Side-chain replacements in a nanobody directed at an alphaproteobacterial cytochrome c

The starting design was a nanobody (VHH) of 123 residues, modelled with its framework face and binding loops lying against helices and neighboring loops of the target, a cytochrome c from Alphaproteobacteria. All structures and binding outcomes described here were computed, and no affinity was measured.

Target sequence: MLLPAAASGAAADQVDQGQPLYAENCASCHGVKLEGQPDWRRRLDSGRMPAPPHDASGHSWHHSDAALFRLTKQGVAAVVGNGYQSDMPAFAEVLSDDEIRAILDYIKGTWPAKQRQVQAEISRDASALSQ

Starting nanobody sequence: EVQLLESGGGEVQPGGSLRLSCAASGFTFSDPIMSWYRQAPGKQREWVSIIVPGDGTAYAESVKGRFTISRDNAKNTLYLQMSSLRAEDTAVYYCARRELVITGGILRRYDYWGQGTLVTVKP

Predicted starting complex, target first:
């Protein structure tokens, strides 16, 4: 993240923590408390899905690390394909890979231990299959 | 052109209070994503607080319970109410606005920063 010249030249290239990155890039849709949008399991009048929670009440912990990364980087429409419409955009042009990982680490850090363990097992299984 | 101008900084004793203001111009929307950051001498920039559409707020742990972000959209002004100030709160405080825009199918981020206001908490 670049800072204005008046702020500091020496600190301009420091990688931000996941919480501020989540707050600035994700929270407007997914909630500052990771709570998602109201009635998130039902389609909007547009036919698109509301932003789901990223806490344990949602389904983010059902996905591997690789799947979460790809969905964030490429966007839901591109990953699903076949003309699927989604309000979750691709972040490839505005977040570095390290920034995306920092956001995902922040989200995972908010989950209870059991959900973290289940998601870690899903990630290990997905990695073993891709080998 | 988006412009952000912070004011309200100054010297204060430990335990004191200050209210920072950020006057925004160059846009007309009532519900932007806006943040406060700070940079202490010799340290890297750190995030302090954010307010998002719908007035959801979040705070860095170091300031939670002591600082309150708010805004008056009719005046295009963002505020940071600081209380129970400590020596470690000494820093230049920056107002920031972030825009996420889709143009031609590509998401772009525009960041706007003020020039900062100095807050000094005497030891």
């Amino acid at each position: 993240m670049l800072l204005p010249a008046a702020a500091s030249g020496a600190a301009a290239d420091q990688v931000d923590q996941g919480q501020p990155l989540y707050a600035e890039n994700c929270a407007s849709c997914h909630g500052v408390k990771l709570e998602g949008q109201p009635d998130w399991r039902r389609r909007l009048d547009s036919g698109r899905m509301p932003a789901p929670p990223h806490d344990a009440s949602g389904h983010s912990w059902h996905h591997s690390d690789a799947a979460l990364f790809r969905l964030t980087k490429q966007g839901v429409a591109a990953v699903v394909g076949n003309g699927y419409q989604s309000d979750m955009p691709a972040f490839a042009e505005v977040l570095s890979d390290d920034e995306i990982r920092a956001i995902l680490d922040y989200i995972k850090g908010t989950w209870p231990a059991k959900q973290r363990q289940v998601q870690a097992e899903i990630s290990r299984d997905a990695s073993a299959l891709s080998q | 052109e988006v412009q952000l101008l912070e004011s309200g900084g100054g010297e204060v004793q430990p335990g004191g209070s200050l209210r920072l203001s950020c006057a925004a111009s160059g846009f007309t929307f009532s519900d932007p994503i806006m943040s406060w950051y700070r940079q202490a001498p010799g340290k890297q920039r750190e995030w302090v607080s954010i307010i998002v559409p719908g007035d959801g707020t979040a705070y860095a742990e170091s300031v939670k319970g002591r600082f309150t972000i708010s805004r008056d959209n009719a005046k295009n002004t963002l505020y940071l109410q600081m209380s129970s100030l400590r020596a470690e709160d000494t820093a230049v405080y920056y107002c920031a606005r972030r825009e996420l825009v889709i143009t031609g199918g590509i998401l772009r981020r525009y960041d706007y920063w003020g020039q900062g206001t100095l807050v000094t908490v005497k030891p």

Residues are numbered sequentially along each chain, not by an antibody scheme. In the starting model, target Glu24 accepted hydrogen bonds from binder Ser35 in CDR1 and Tyr37 in the framework, and formed a salt bridge with Arg98 in CDR3. Framework Trp47 lay against target Gln19 and Pro20, and framework Gln44 against target Gln14. From CDR2, Ile50 covered target Ala23 and Glu24, Val52 met target Val32, and Pro53 met target Ser28. In CDR3, Leu107 rested on target Pro89, Phe91 and Val94, and Arg109 also reached Val94. Each variant was made from, and compared with, the best design up to that point, called the incumbent.

The replacement V52H decreased predicted affinity. Val52 in CDR2 had made a nonpolar contact with target Val32, and with histidine there the binder could not be placed reliably. A larger, more polar ring may fit poorly against valine, although no dependable new contacts were available to confirm this.

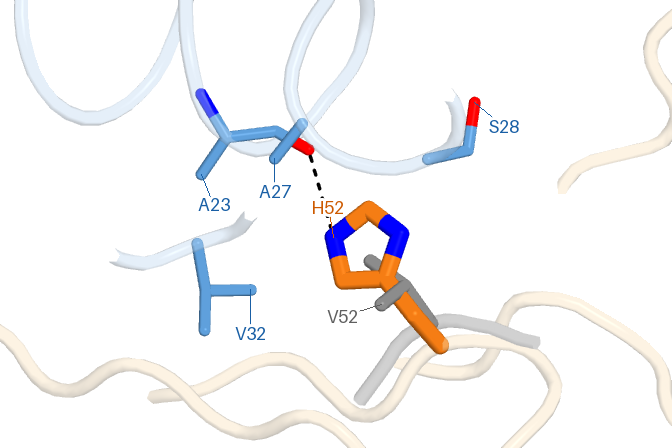
V52H is shown with the old side chain in gray, the new one in orange, and target Ala23, Ala27, Ser28 and Val32 in blue. Throughout, dashed lines are the polar contacts of just the one model drawn; the text follows the consensus of the predictions, so the two can differ.

R98E was computed to be strongly unfavorable. Binder Arg98 had lain against target Glu24 and paired with its charge, whereas the glutamate variant yielded no trustworthy binding geometry. Repulsion between neighboring carboxylates was a likely cause. The starting design remained the incumbent.

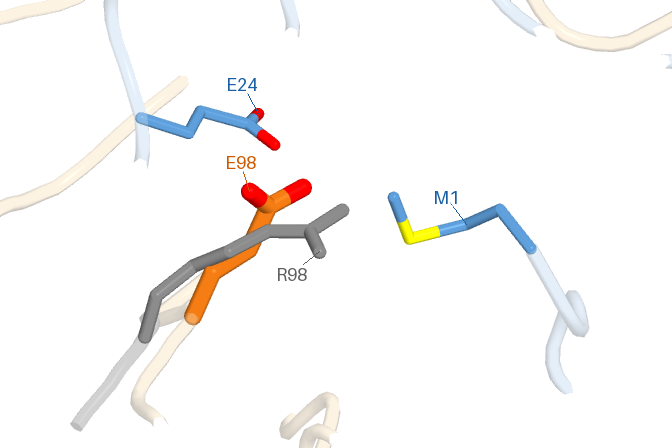
R98E is shown with target Met1 and Glu24, with the variant laid onto the earlier design's pose.

With Y110K, predicted affinity increased. Neither tyrosine nor lysine at this CDR3 position kept a consistent contact with the target, but the binder shifted in the site. Its Trp47 now reached target Ala23, the backbone of its Tyr59 hydrogen-bonded to target Gln19, and its Gly105 formed a main-chain hydrogen bond with target Ala90. The benefit therefore appeared to be indirect, perhaps arising from a change in how CDR3 sat. Y110K was carried forward.

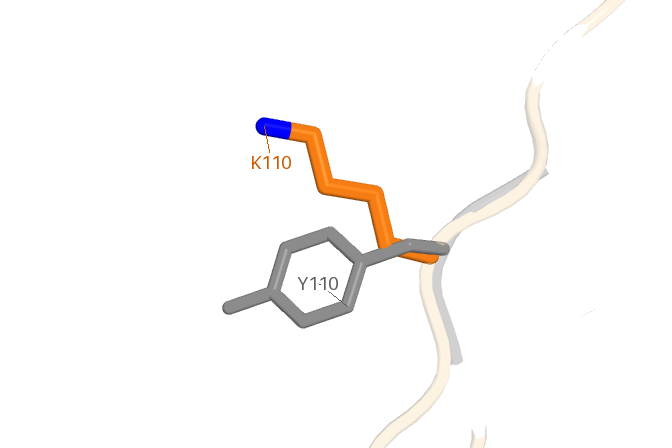
Y110K is shown with no target residue near enough to be drawn.

The double replacement G56L/L107I caused a large decrease in predicted affinity. In the incumbent, Gly56 of CDR2 had grazed target Val32, while Leu107 of CDR3 had covered target Pro89, Phe91 and Val94 and shared a backbone hydrogen bond with Ala90. No reliable complex emerged for the variant. Losing glycine might have strained CDR2, or the beta-branched isoleucine might have disturbed the backbone pairing, but the two effects could not be separated. Neither replacement was kept.

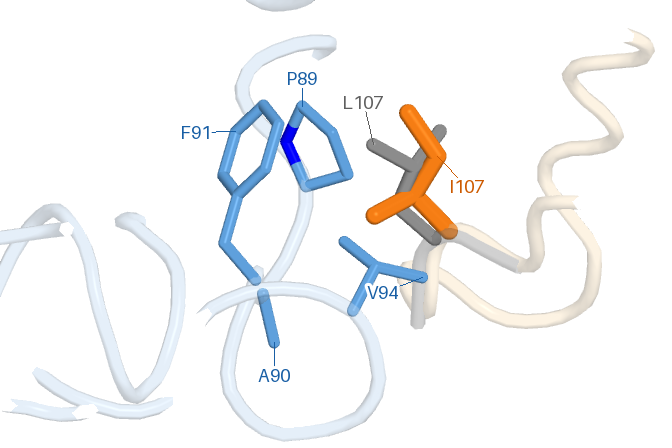
L107I is shown with target Pro89, Ala90, Phe91 and Val94.

L107A was computed to be favorable. Binder Ala107 no longer reached target Val94 but retained the contacts with Pro89 and Phe91 and the backbone hydrogen bond to Ala90. Binder Leu100 settled against target Asn25 and Phe91, while binder Arg98 lost its salt bridge to target Glu24 and binder Arg109 its hydrogen bond to target Asn25. The smaller side chain may have let CDR3 repack in a way that, in this background, outweighed the polar losses. The new incumbent carried L107A/Y110K.

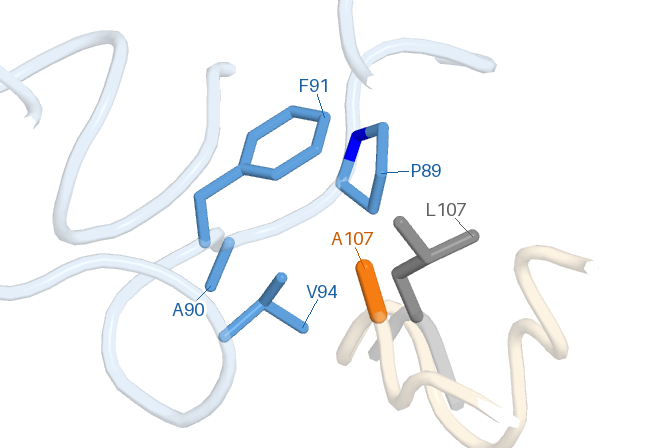
L107A is shown with target Pro89, Ala90, Phe91 and Val94.

R108K left predicted affinity essentially unchanged. Lysine at this CDR3 position formed a salt bridge with target Glu93, as arginine had, which suggested that either positive side chain would serve. Elsewhere, binder Arg109 regained its hydrogen bond to target Asn25, and binder Ala58 lost contact with target Val32. The incumbent was retained.

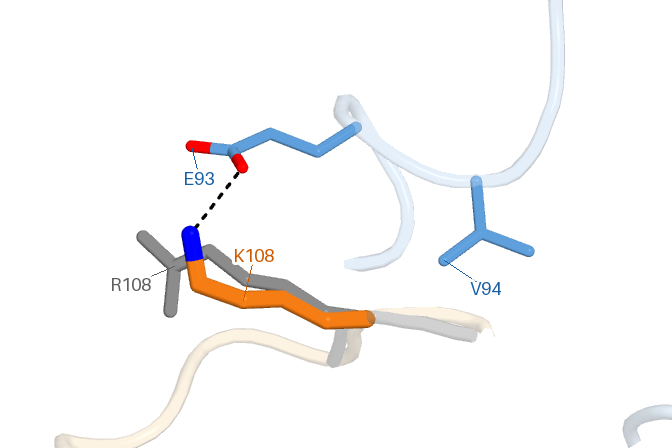
R108K is shown with target Glu93 and Val94.

For L100F/K110Y, the computed effect was neutral. Binder Leu100 had touched target Asn25 and Phe91, whereas Phe100 touched only Asn25, and position 110 still had no lasting contact. The salt bridge from binder Arg98 to target Glu24 returned, as did the hydrogen bond from binder Arg109 to target Asn25. Because the pair reversed an earlier favorable replacement, opposing effects may have cancelled, but neither change was tested alone in this background. The variant was set aside.

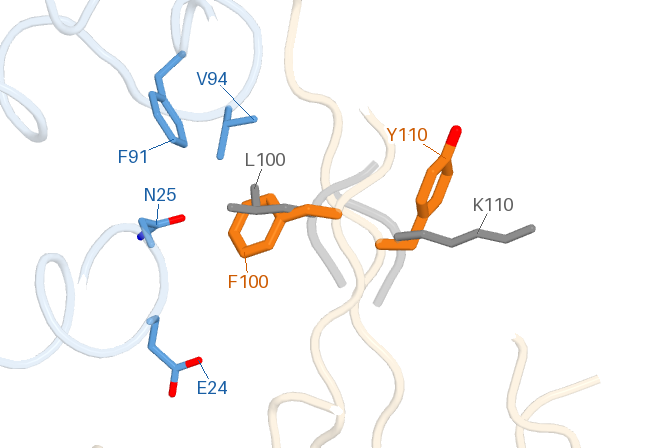
L100F/K110Y is shown with target Glu24, Asn25, Phe91 and Val94.

T57I made no appreciable difference to predicted affinity. Threonine at this CDR2 position only brushed target Val32, and isoleucine did the same, so the added nonpolar surface apparently found little to cover. Binder Arg109 again hydrogen-bonded to target Asn25, but the incumbent stood.

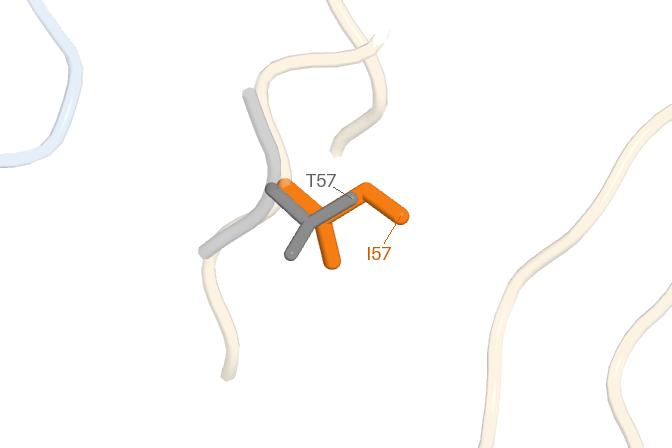
T57I is shown with no target residue within drawing distance.

Predicted affinity also held steady with Y59H. This CDR2 residue hydrogen-bonded to target Gln19 through its backbone both before and after the replacement, which probably explained why exchanging the ring mattered little. The bond between binder Arg109 and target Asn25 appeared here too. Tyr59 was kept in the binder.

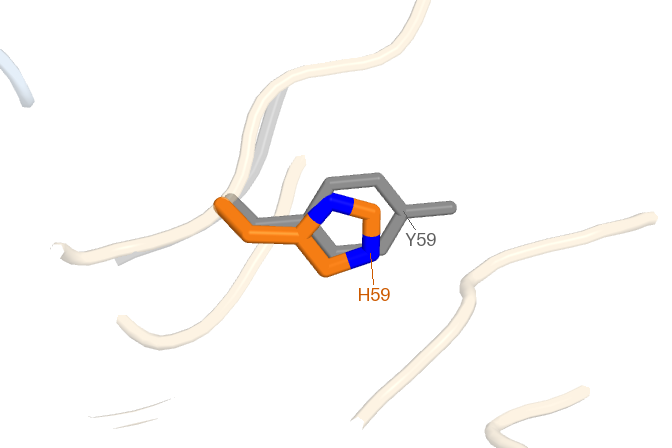
Y59H is shown without target residues, none being close enough to draw.

T57L was computed to be neutral. Like threonine and isoleucine, leucine made only glancing contact with target Val32, consistent with a position at the rim of the interface. The hydrogen bond from binder Arg109 to target Asn25 formed once more without evident benefit, and the variant was not adopted.

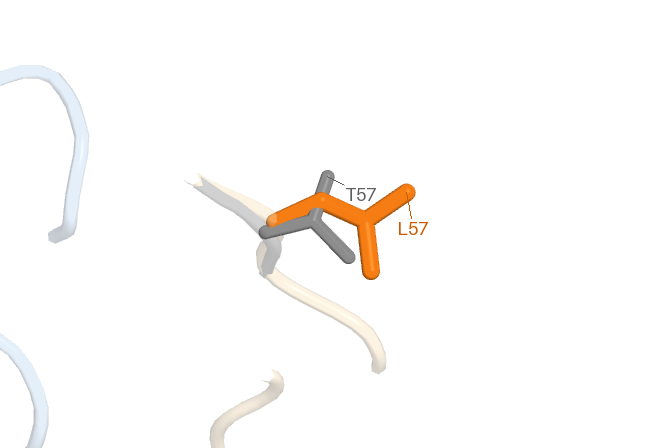
T57L is shown with no target residue close enough to appear.

I33N/E99D increased predicted affinity. Ile33 in CDR1 had rested on target Ser28, while Asn33 lay in light contact with target Ala23, Glu24 and Ser28. Neither glutamate nor aspartate at CDR3 position 99 engaged the target steadily. Binder Arg109 gained its hydrogen bond to target Asn25, but neutral variants had done the same, so the contacts did not readily explain the gain. A small polar residue may have suited the surroundings of target Glu24 and Ser28, or the shorter acid may have adjusted CDR3. Both replacements joined L107A/Y110K in the incumbent, and neither could be credited alone.

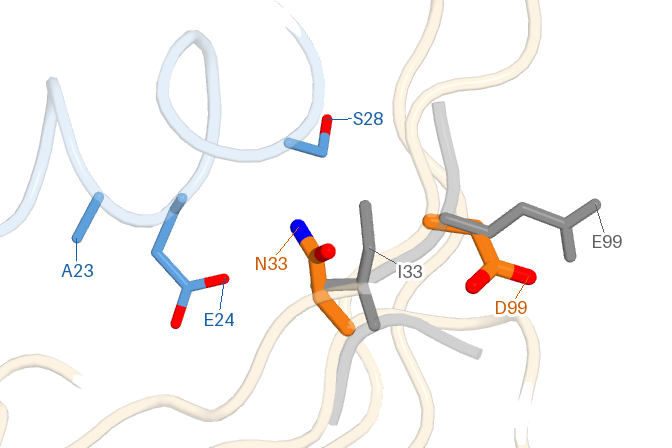
I33N/E99D is shown with target Ala23, Glu24 and Ser28.

R98K was computed to be unfavorable. Lysine lay against target Glu24 just as binder Arg98 had, and no other contact change accounted for the result. Positive charge alone was apparently insufficient, and the reach or flat guanidinium group of arginine may have fitted better. The incumbent kept Arg98.

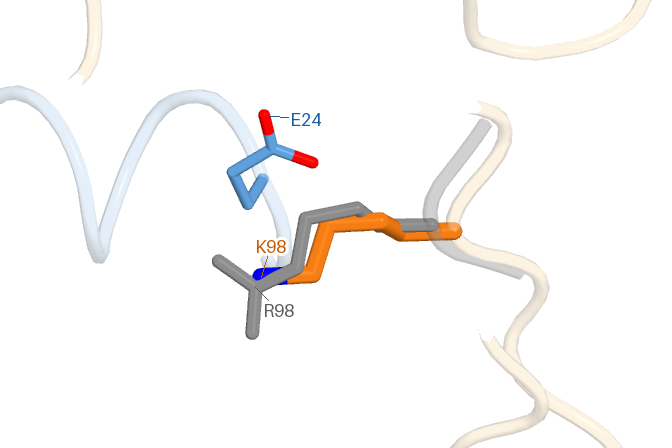
R98K is shown with target Glu24.

With N33Y, predicted affinity decreased sharply. Binder Tyr33 pressed against target Ser28, replacing the light contacts of asparagine. Although binder Arg98 recovered its salt bridge, target Glu24 lost its hydrogen bond from binder Ser35 and its contact with binder Ile50, and binder Val52 parted from target Ser28. The bulky ring probably crowded the arrangement around Glu24. The variant was discarded.

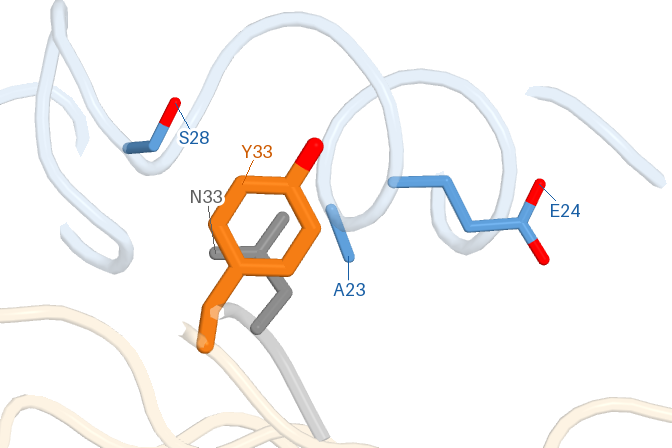
N33Y is shown with target Ala23, Glu24 and Ser28.

R98Y decreased predicted affinity. Binder Tyr98 preserved the contact with target Glu24 and added a hydrogen bond to it, and binder Arg109 formed a salt bridge with the same glutamate. However, binder Ser35 lost its hydrogen bond to Glu24, binder Tyr37 no longer packed against it, and binder Trp47 drew away from target Ala23. The new polar partners seemed not to compensate for disturbing the existing ones, and the incumbent was unchanged.

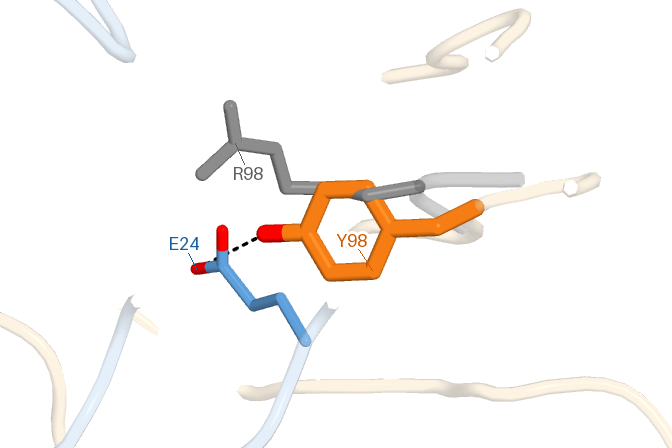
R98Y is shown with target Glu24, with the old binder laid onto the new pose.

The reversion A107L left predicted affinity about where it was. Binder Leu107 reached target Val94 as well as Pro89 and Phe91, but lacked alanine's backbone hydrogen bond to target Ala90. Also lost were the contact of binder Ile102 with target Pro89, the backbone bond of binder Gly105 to Ala90, and the salt bridge of binder Arg108 with target Glu93. Extra nonpolar contact may have balanced these losses, and the earlier advantage of alanine appeared to depend on the surrounding sequence. Ala107 was retained.

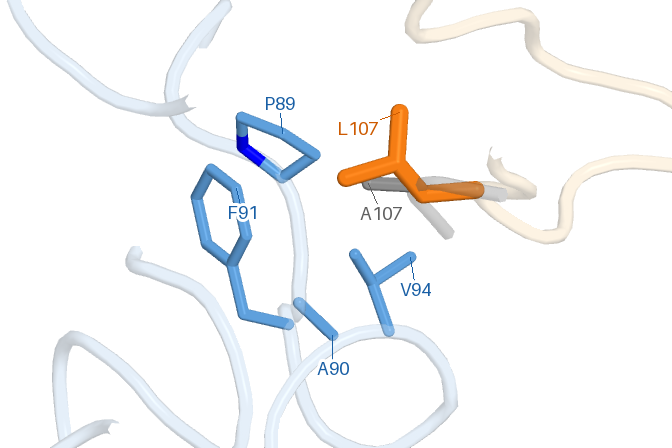
A107L is shown with target Pro89, Ala90, Phe91 and Val94.

A58W was computed to be highly unfavorable. Ala58 in CDR2 had sat against target Val32, whereas tryptophan contacted and hydrogen-bonded to target Gln19 in a shifted pose. Binder Trp47 lost its contacts with target Gln19 and Ala23, binder Tyr37 lost its packing against target Glu24, and binder Glu61 came close to the like charge of target Asp16. The large indole seemed to have displaced the framework from its seat, and the replacement was rejected.

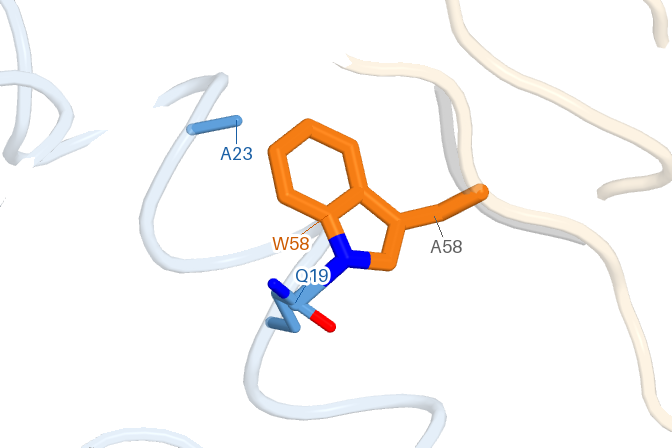
A58W is shown with target Gln19 and Ala23, with the old binder laid onto the new pose.

The best design overall carried I33N/E99D/L107A/Y110K. Its predicted affinity was much greater than that of the starting design, and its interface was modelled with confidence.

Final nanobody sequence: EVQLLESGGGEVQPGGSLRLSCAASGFTFSDPNMSWYRQAPGKQREWVSIIVPGDGTAYAESVKGRFTISRDNAKNTLYLQMSSLRAEDTAVYYCARRDLVITGGIARRKDYWGQGTLVTVKP

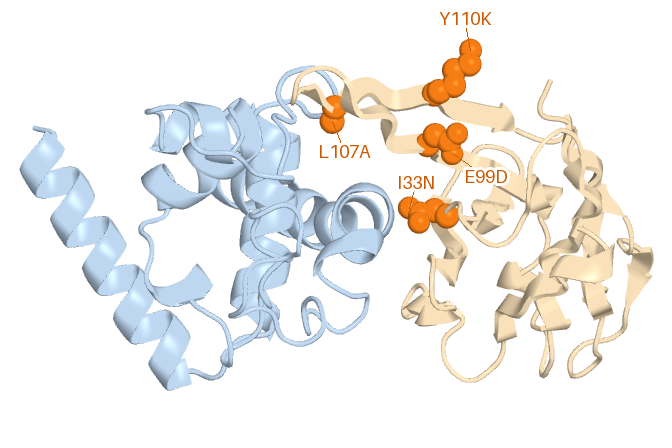
The whole final complex is shown with the target in pale blue, the binder in pale orange, and the side chains that differ from the start as orange spheres.

Taken together, the predictions favored a binder that surrounded target Glu24 with the hydroxyl groups of Ser35 and Tyr37, the nonpolar side chain of Ile50, and an arginine at position 98. Arginine was preferred to glutamate, lysine and tyrosine, even though its salt bridge was absent from the final model. Beside this center, the binder's aromatic Trp47 covered target Gln19, Pro20 and Ala23, and its compact Val52 and Ala58 met target Val32. At the target loop from Pro89 to Val94, the favored CDR3 offered backbone hydrogen bonds from Gly105 and Ala107, nonpolar contact from Leu100, Ile102 and Ile106, and arginine or lysine at position 108 opposite target Glu93. Binder Arg109 spanned target Asn25 and Val94, and alanine at binder position 107 matched or bettered leucine. Lys110 and the Asn33/Asp99 pair were computed to help the binder despite little direct contact, while the replacements tried at positions 57 and 59 changed little. The predictions argued against an acid facing target Glu24, against bulky rings at binder positions 33, 52 and 58, against the G56L/L107I combination, and against new contacts gained at the expense of those made by binder Ser35, Tyr37 and Trp47.